User: The target is a molybdopterin oxidoreductase from Bacillota, possibly just one domain of it, and the binder is a 65-residue minibinder.

Target: MKELVCIICPRGCHLKISDNMNVSGNFCPRGAKYAIQELTDPKRTLTSTVKIDSKILRVCPVKSLYPIPKNKILEAMKFVNEIHLKAPIKIGEIVLKDLAGTGVPLVTTREIKE

Starting design: SEEDLENLNWGVIDDNEYVIAMYNGEPHQVPRSQIKGLTPEEIHEALTDEELRRRLLRAILKIIQ

Predicted structure:
Amino acid sequence: MKELVCIICPRGCHLKISDNMNVSGNFCPRGAKYAIQELTDPKRTLTSTVKIDSKILRVCPVKSLYPIPKNKILEAMKFVNEIHLKAPIKIGEIVLKDLAGTGVPLVTTREIKE
Amino acid sequence: SEEDLENLNWGVIDDNEYVIAMYNGEPHQVPRSQIKGLTPEEIHEALTDEELRRRLLRAILKIIQ
Repeated sequence: MKELVCIICPRGCHLKISDNMNVSGNFCPRGAKYAIQELTDPKRTLTSTVKIDSKILRVCPVKSLYPIPKNKILEAMKFVNEIHLKAPIKIGEIVLKDLAGTGVPLVTTREIKE
Repeated sequence: SEEDLENLNWGVIDDNEYVIAMYNGEPHQVPRSQIKGLTPEEIHEALTDEELRRRLLRAILKIIQ
């Protein structure tokens, strides 16, 4: 069972959410919706590659620095697919500051010197 | 074709149900079960191993064409 405080209105309802996603403690329907949205927004780390101009590799591996919302993964891949880097590249270099509007940077996971 | 291979990209996430393939600017969710000839470990290694990358991309291309 999960517990959280509703922030939708000044009442501050103390919400309880069962393992099968039944919400109690809410005064209005928006409190139940808020609880469900907070618990059903799973996050995942995206790991992929981007194109690179280099002598040794055609792609550079990258990842989201932190997990991003799972429902943003396909959109994130569209942004990743448009990136083209040029060697040299250091490990951990920020490629995008804000992947798919998530506030999470996309970073390199390998150094490519040439 | 080898040109199609150069225009194909992929990504993975923590839950391992599918690989996300980018082909002709569009995302495709490719179920891991349809990718033959590579283990889950080899798919992960394809991020850093060029031979495995090419093998993975060829397998994906056959599925989405």

How does the binder sit?

Reply: All structures and binding effects here are computed, not measured. The binder's first strand, through N9, W10 and V12, hydrogen-bonds along the target strand T47 to T49. Binder I20, M22, P27 and Q29 rest against the target helix bearing I73, L74, M77, K78 and N81. Binder E6 forms a salt bridge with target R58, and binder D15 with target R44 and K70.

This design is the first parent. A candidate's edits carry forward only if it is predicted to beat the parent.

User: Is the predicted effect of N9I+I20N on affinity positive, negative, or null?

Reply: Strongly negative. In the first strand, I9 trades hydrogen bonds to target T49 for packing. In the second, N20 still reaches target M77 but loses I73 and L74. Either could hurt: isoleucine's side chain cannot hydrogen-bond, and asparagine suits a greasy patch poorly.

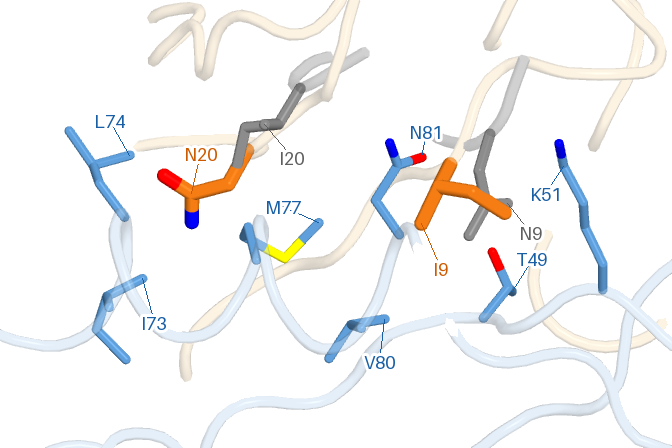
N9I+I20N near target T49, I73, L74 and M77, with old side chains gray, new ones orange and target residues blue. These views use one predicted model apiece and draw its polar contacts as dashes; the text follows the consensus of the predictions, so the two can differ.

User: Describe the modelled binding consequence of I13Q+D15P.

Reply: Decline. In the loop after the first strand, Q13 loses contact with target L46, and P15 gives up the salt bridges to target R44 and K70. Removing an acid from this basic patch is a plausible cause.

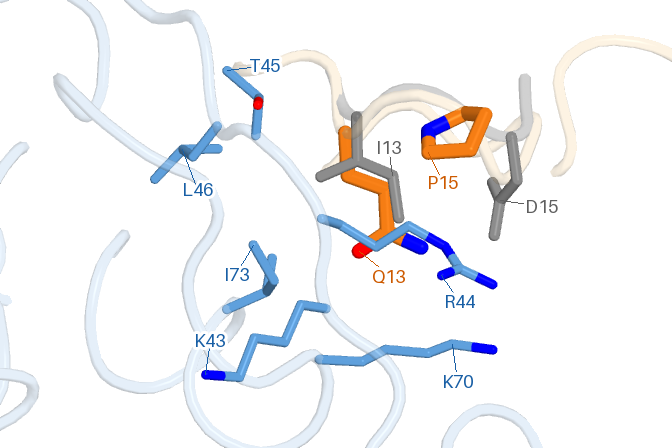
I13Q+D15P with target R44, L46, K70 and I73.

User: What's the expected binding outcome of E6D+I13D?

Reply: An improvement, so this becomes the parent. D6, in the first helix, keeps the salt bridge to target R58. D13 stays against target R44 but leaves L46 and I73. Extra negative charge may suit this basic neighborhood, though neither edit is tested alone.

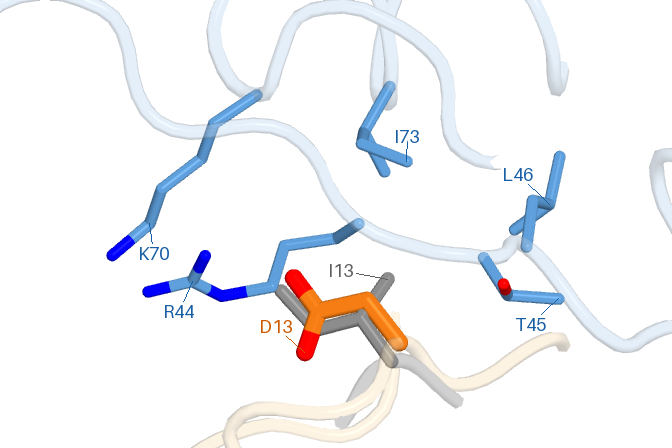
I13D with target R44, L46, K70 and I73.

User: Evaluate D15E+L47A: a better, worse, or equivalent binder in the prediction?

Reply: Equivalent, so the parent stays. E15 preserves the salt bridges to target R44 and K70. In the second helix, A47 only grazes target T47 and S48, where leucine packed, suggesting that this bulk is dispensable.

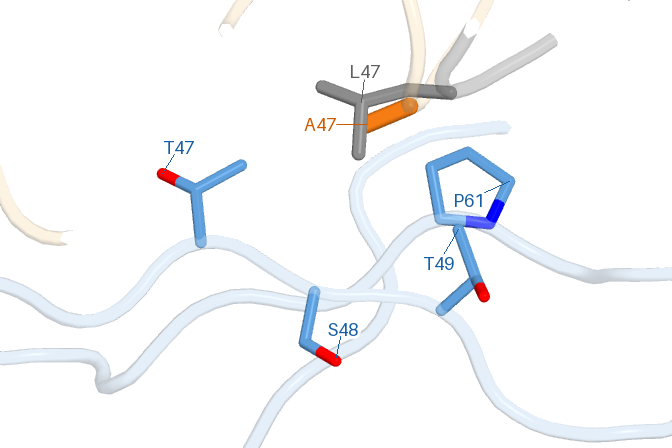
L47A with target T47, S48, T49 and P61.

User: Is predicted binding lower or higher after W10Y+T48Y?

Reply: Higher, and both edits join the parent. Y10 keeps the backbone hydrogen bond to target S48. In the second helix, binder T48 packed only against target P61, whereas Y48 also lies against R110 and hydrogen-bonds to T109 and R110. Binder R53 gains a hydrogen bond to target T49. Y48's reach is an attractive explanation, but Y10 may contribute.

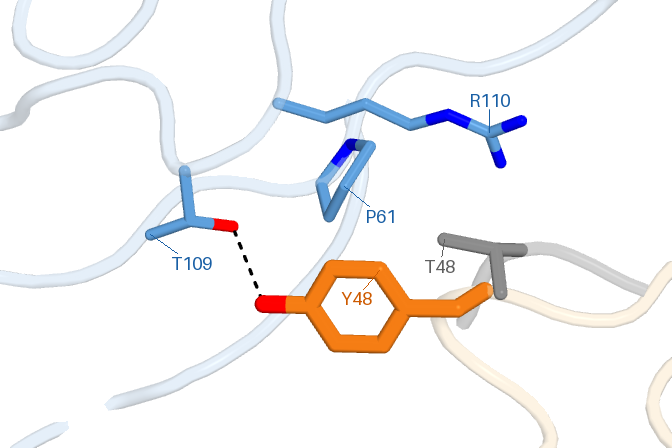
T48Y with target P61, T109 and R110.

User: Does R32V+H44R have a positive, negative, or null effect on computed affinity?

Reply: Null. Binder loop position 32 has no lasting target contact with either residue, and position 44, in the second helix, merely brushes target T47 before and after. Both seem too peripheral to matter much.

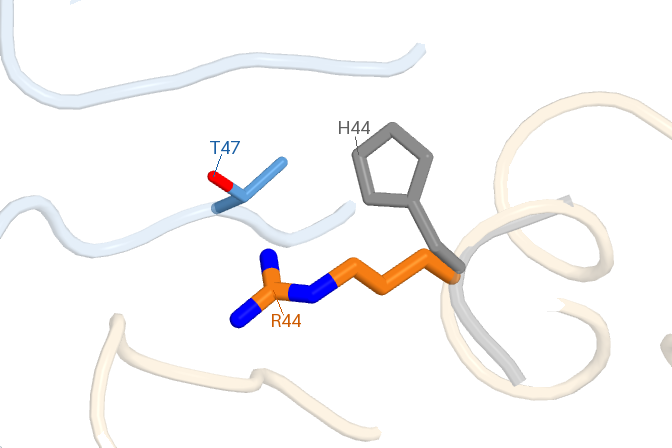
H44R beside target T47.

User: What is the predicted consequence of E17I+M22Y for binding?

Reply: None. Loop residue I17 loses a faint contact with target K70. In the second strand, Y22 covers target M77, K78 and N81 just as methionine does, so another large side chain appears to serve.

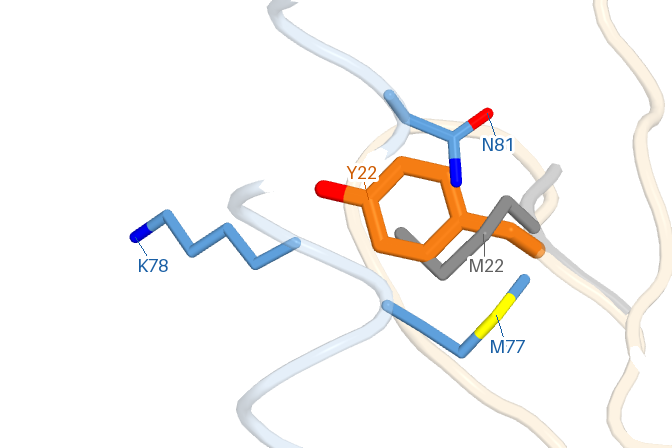
M22Y with target M77, K78 and N81.

User: What binding outcome is modelled for N9L+E17D?

Reply: A reduction. L9 packs around target T49 but loses asparagine's hydrogen bonds to it, and binder R53 loses its own. D17 drops a marginal contact with target K70. As with N9I, nonpolar packing seems a poor substitute for those bonds.

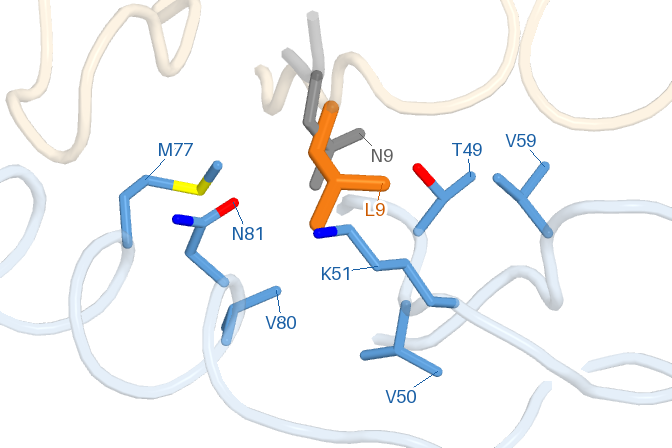
N9L with target T49, V50, K51 and N81.

User: Is D15E+I20V expected to be a better, worse, or equivalent binder?

Reply: Equivalent. E15 again bridges to target R44 and K70. The smaller V20 misses target I73 but holds L74 and M77, apparently enough nonpolar contact.

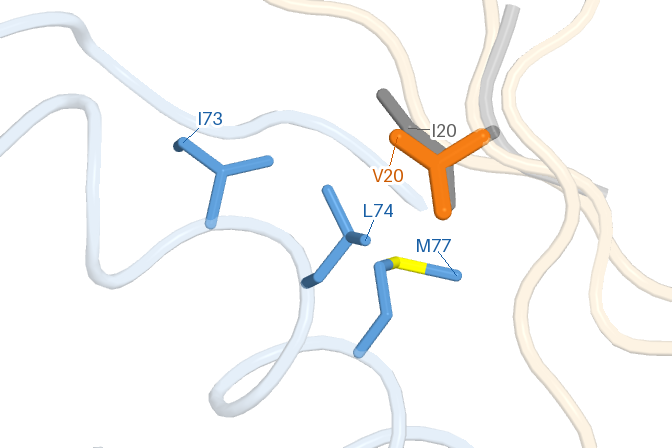
I20V with target I73, L74 and M77.

User: After D15N+Y48L, is computed binding lower or higher?

Reply: Lower. Uncharged N15 touches target R44 but has no salt bridge to it or K70. L48 retains target P61 while losing T109 and R110. Both edits remove polar interactions, so either could be responsible.

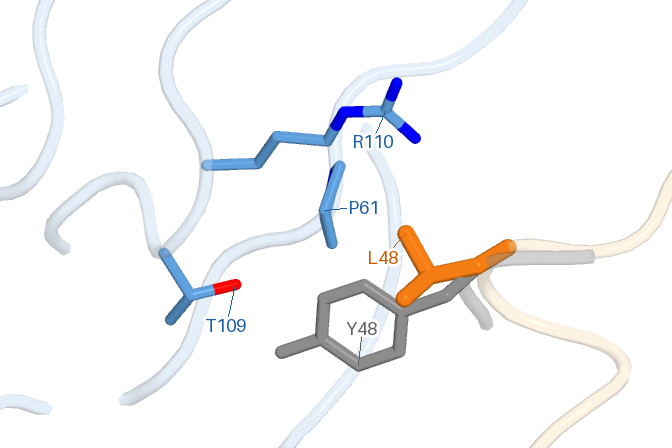
Y48L with target P61, T109 and R110.

User: Positive, negative, or null: what does E17H+R53Y do to predicted affinity?

Reply: Negative, by a wide margin. H17 loses the slight touch on target K70. In the third helix, Y53 keeps arginine's hydrogen bond to target T49 and packing on V59. Elsewhere, binder D15 lets go of target R44, and binder L47 of target T49. The contacts at the edited positions don't explain so large a drop.

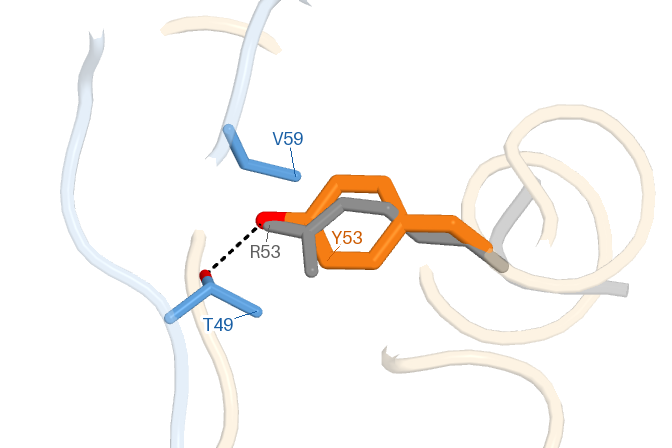
R53Y with target T49 and V59.

User: Give a verdict on the modelled binding consequence of V12Q+Y48I.

Reply: Decline. Q12 keeps the backbone pairing with target T47 and adds a hydrogen bond there. I48, like leucine, reaches only target P61, and binder L47 slips off target T47. Losing tyrosine's hold on target T109 and R110 is the likelier cost.

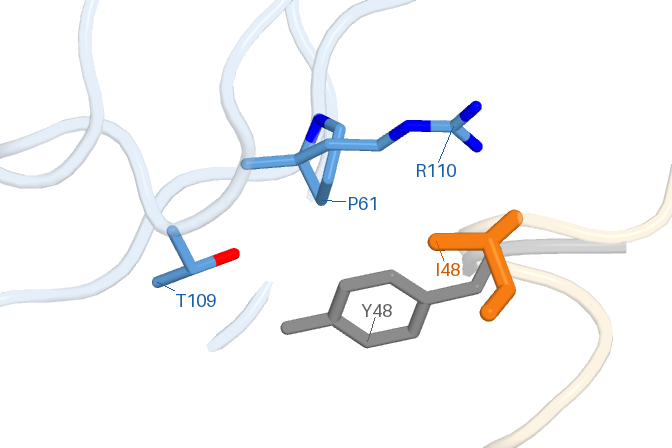
Y48I with target P61, T109 and R110.

User: What's the predicted binding outcome of I20D+L47N?

Reply: A large reduction. D20 loses target M77 and puts a charge against nonpolar I73 and L74. N47 retains target T49 but not T47 or S48. Since alanine is tolerated at binder position 47, suspicion falls on D20, although a polar N47 could also hurt.

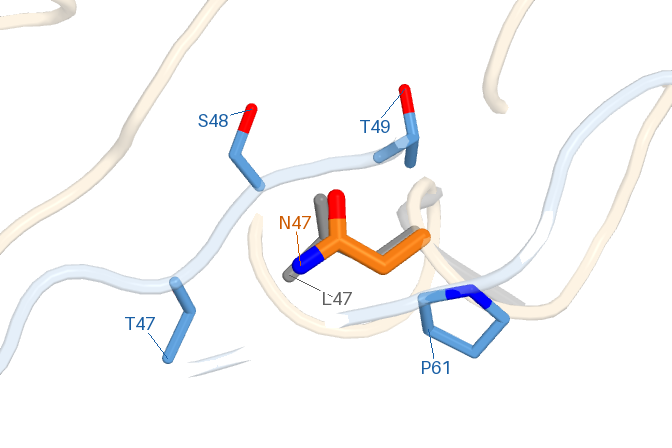
L47N with target T47, S48, T49 and P61.

User: How does E17D+I20V come out in the prediction: better, worse, or equivalent?

Reply: Equivalent. V20 again keeps target L74 and M77 without I73. Here D17 forms a salt bridge with target K70, but the bridge is absent in N9L+E17D and brings no evident net gain.

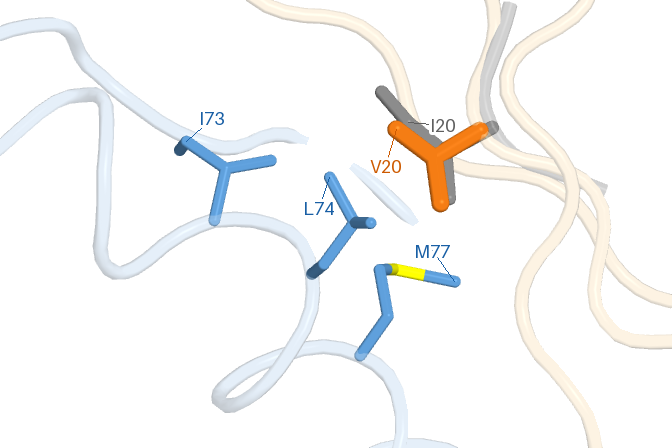
I20V beside target I73, L74 and M77.

User: Is binding expected to be lower or higher after V12I+D14M?

Reply: Lower. I12 preserves the backbone pairing with target T47. Loop residue M14 still hydrogen-bonds to the backbone of target T45, but shifts its packing from R44 toward T47, and binder D15 loses its bridge to target K70. A less acidic loop may fit this basic patch less well.

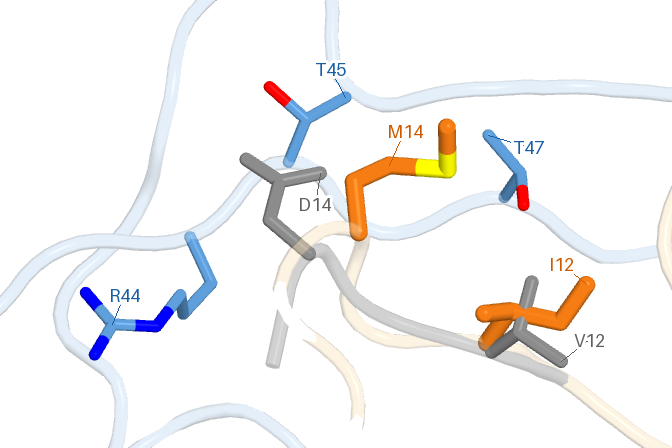
V12I+D14M with target R44, T45 and T47.

User: Is the computed effect of D6E+M22N on affinity positive, negative, or null?

Reply: Negative. E6 keeps the salt bridge to target R58. N22 hydrogen-bonds to target N81 but no longer covers M77 and K78. That bond probably cannot repay the packing that methionine or tyrosine provides.

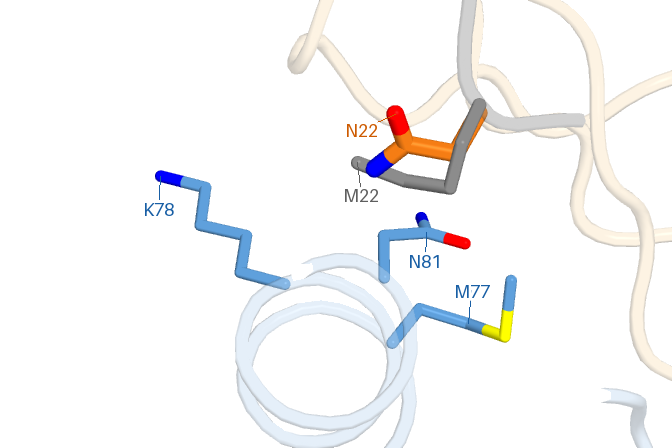
M22N with target M77, K78 and N81.

User: Sum up the predicted binding consequence of D6E+Y10A.

Reply: Steep decline. E6 still bridges to target R58, and A10 keeps the backbone hydrogen bond to target S48. However, binder Y48 loses its hydrogen bond to target T109 and packing on R110, and binder R53 its bond to target T49. The aromatic ring at position 10 may brace these residues, though D6E could share the blame.

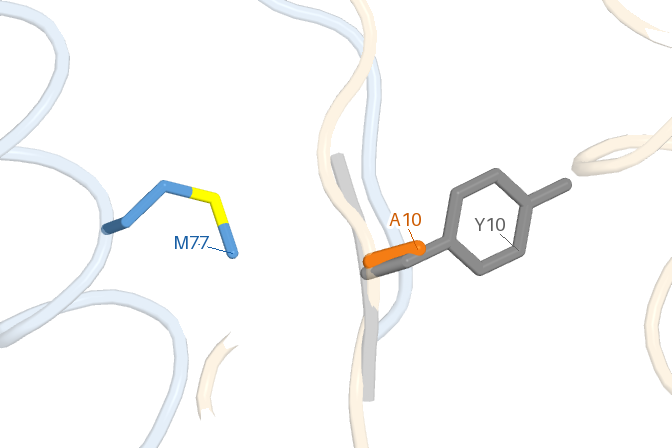
Y10A with target M77.

User: What binding outcome is expected for G11A+Y48E?

Reply: A reduction. In the first strand, A11 presses on target S48 and M77, which glycine only skims. E48 keeps target P61 and forms a salt bridge with R110, but loses tyrosine's hydrogen bonds and packing against R110. Charge may not replace the ring, or the added methyl may crowd the strand.

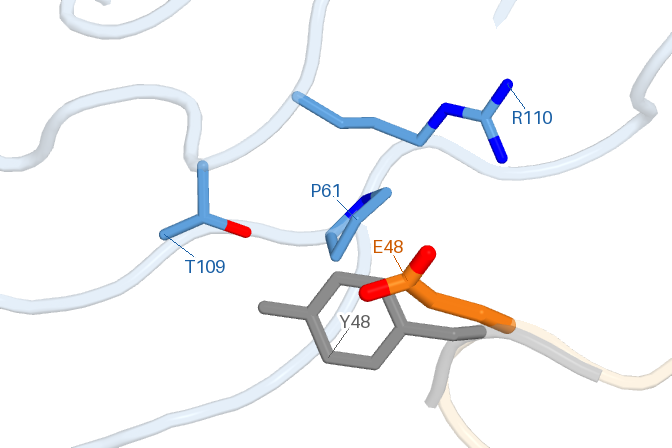
Y48E with target P61, T109 and R110.

User: Evaluate D13H+M22S as modelled: better binder, worse binder, or equivalent?

Reply: Worse binder. H13 adds contact with target I73 but removes an acid beside R44. S22 hydrogen-bonds to target N81 and abandons M77 and K78, much like N22. Both losses are plausible causes, and new hydrogen bonds from binder N9 don't rescue the candidate.

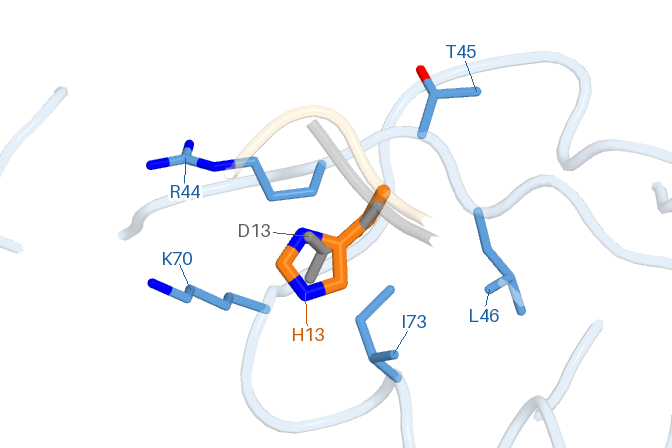
D13H with target R44, L46, K70 and I73.

User: Which design is best overall?

Reply: The parent carrying E6D+W10Y+I13D+T48Y. It is predicted to bind far better than the start, with a confidently modelled interface.

Final design: SEEDLDNLNYGVDDDNEYVIAMYNGEPHQVPRSQIKGLTPEEIHEALYDEELRRRLLRAILKIIQ

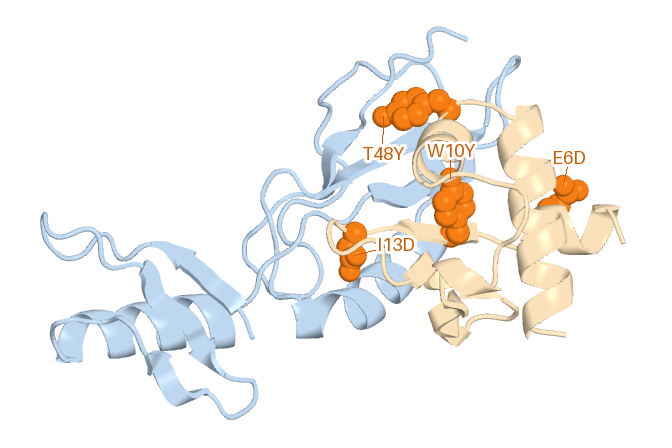
The whole final complex, with the target pale blue, the binder pale orange and side chains that differ from the start as orange spheres.

User: What does this target want from a binder?

Reply: These lessons are inferences, since the edits come in pairs. The predictions favor a binder strand paired along target T47 to T49, with N9 hydrogen-bonding to T49 and an aromatic residue at position 10. They favor an acidic loop at binder positions 13 to 15 facing target R44 and K70, with either aspartate or glutamate at 15, and they retain D6 opposite target R58.

Against the target helix, they favor isoleucine or valine at binder position 20 and a large side chain, methionine or tyrosine, at 22. At binder position 48 they favor tyrosine, which spans target P61, T109 and R110. Binder positions 17, 32 and 44 look more permissive, and 47 accepts alanine.

The predictions argue against aliphatic residues at binder position 9, alanine at 10, neutralizing the acidic loop, small polar residues at 20 or 22, and replacing Y48. G11, V12 and R53 are safest kept, since candidates changing them fare worse, even though the cause is unresolved.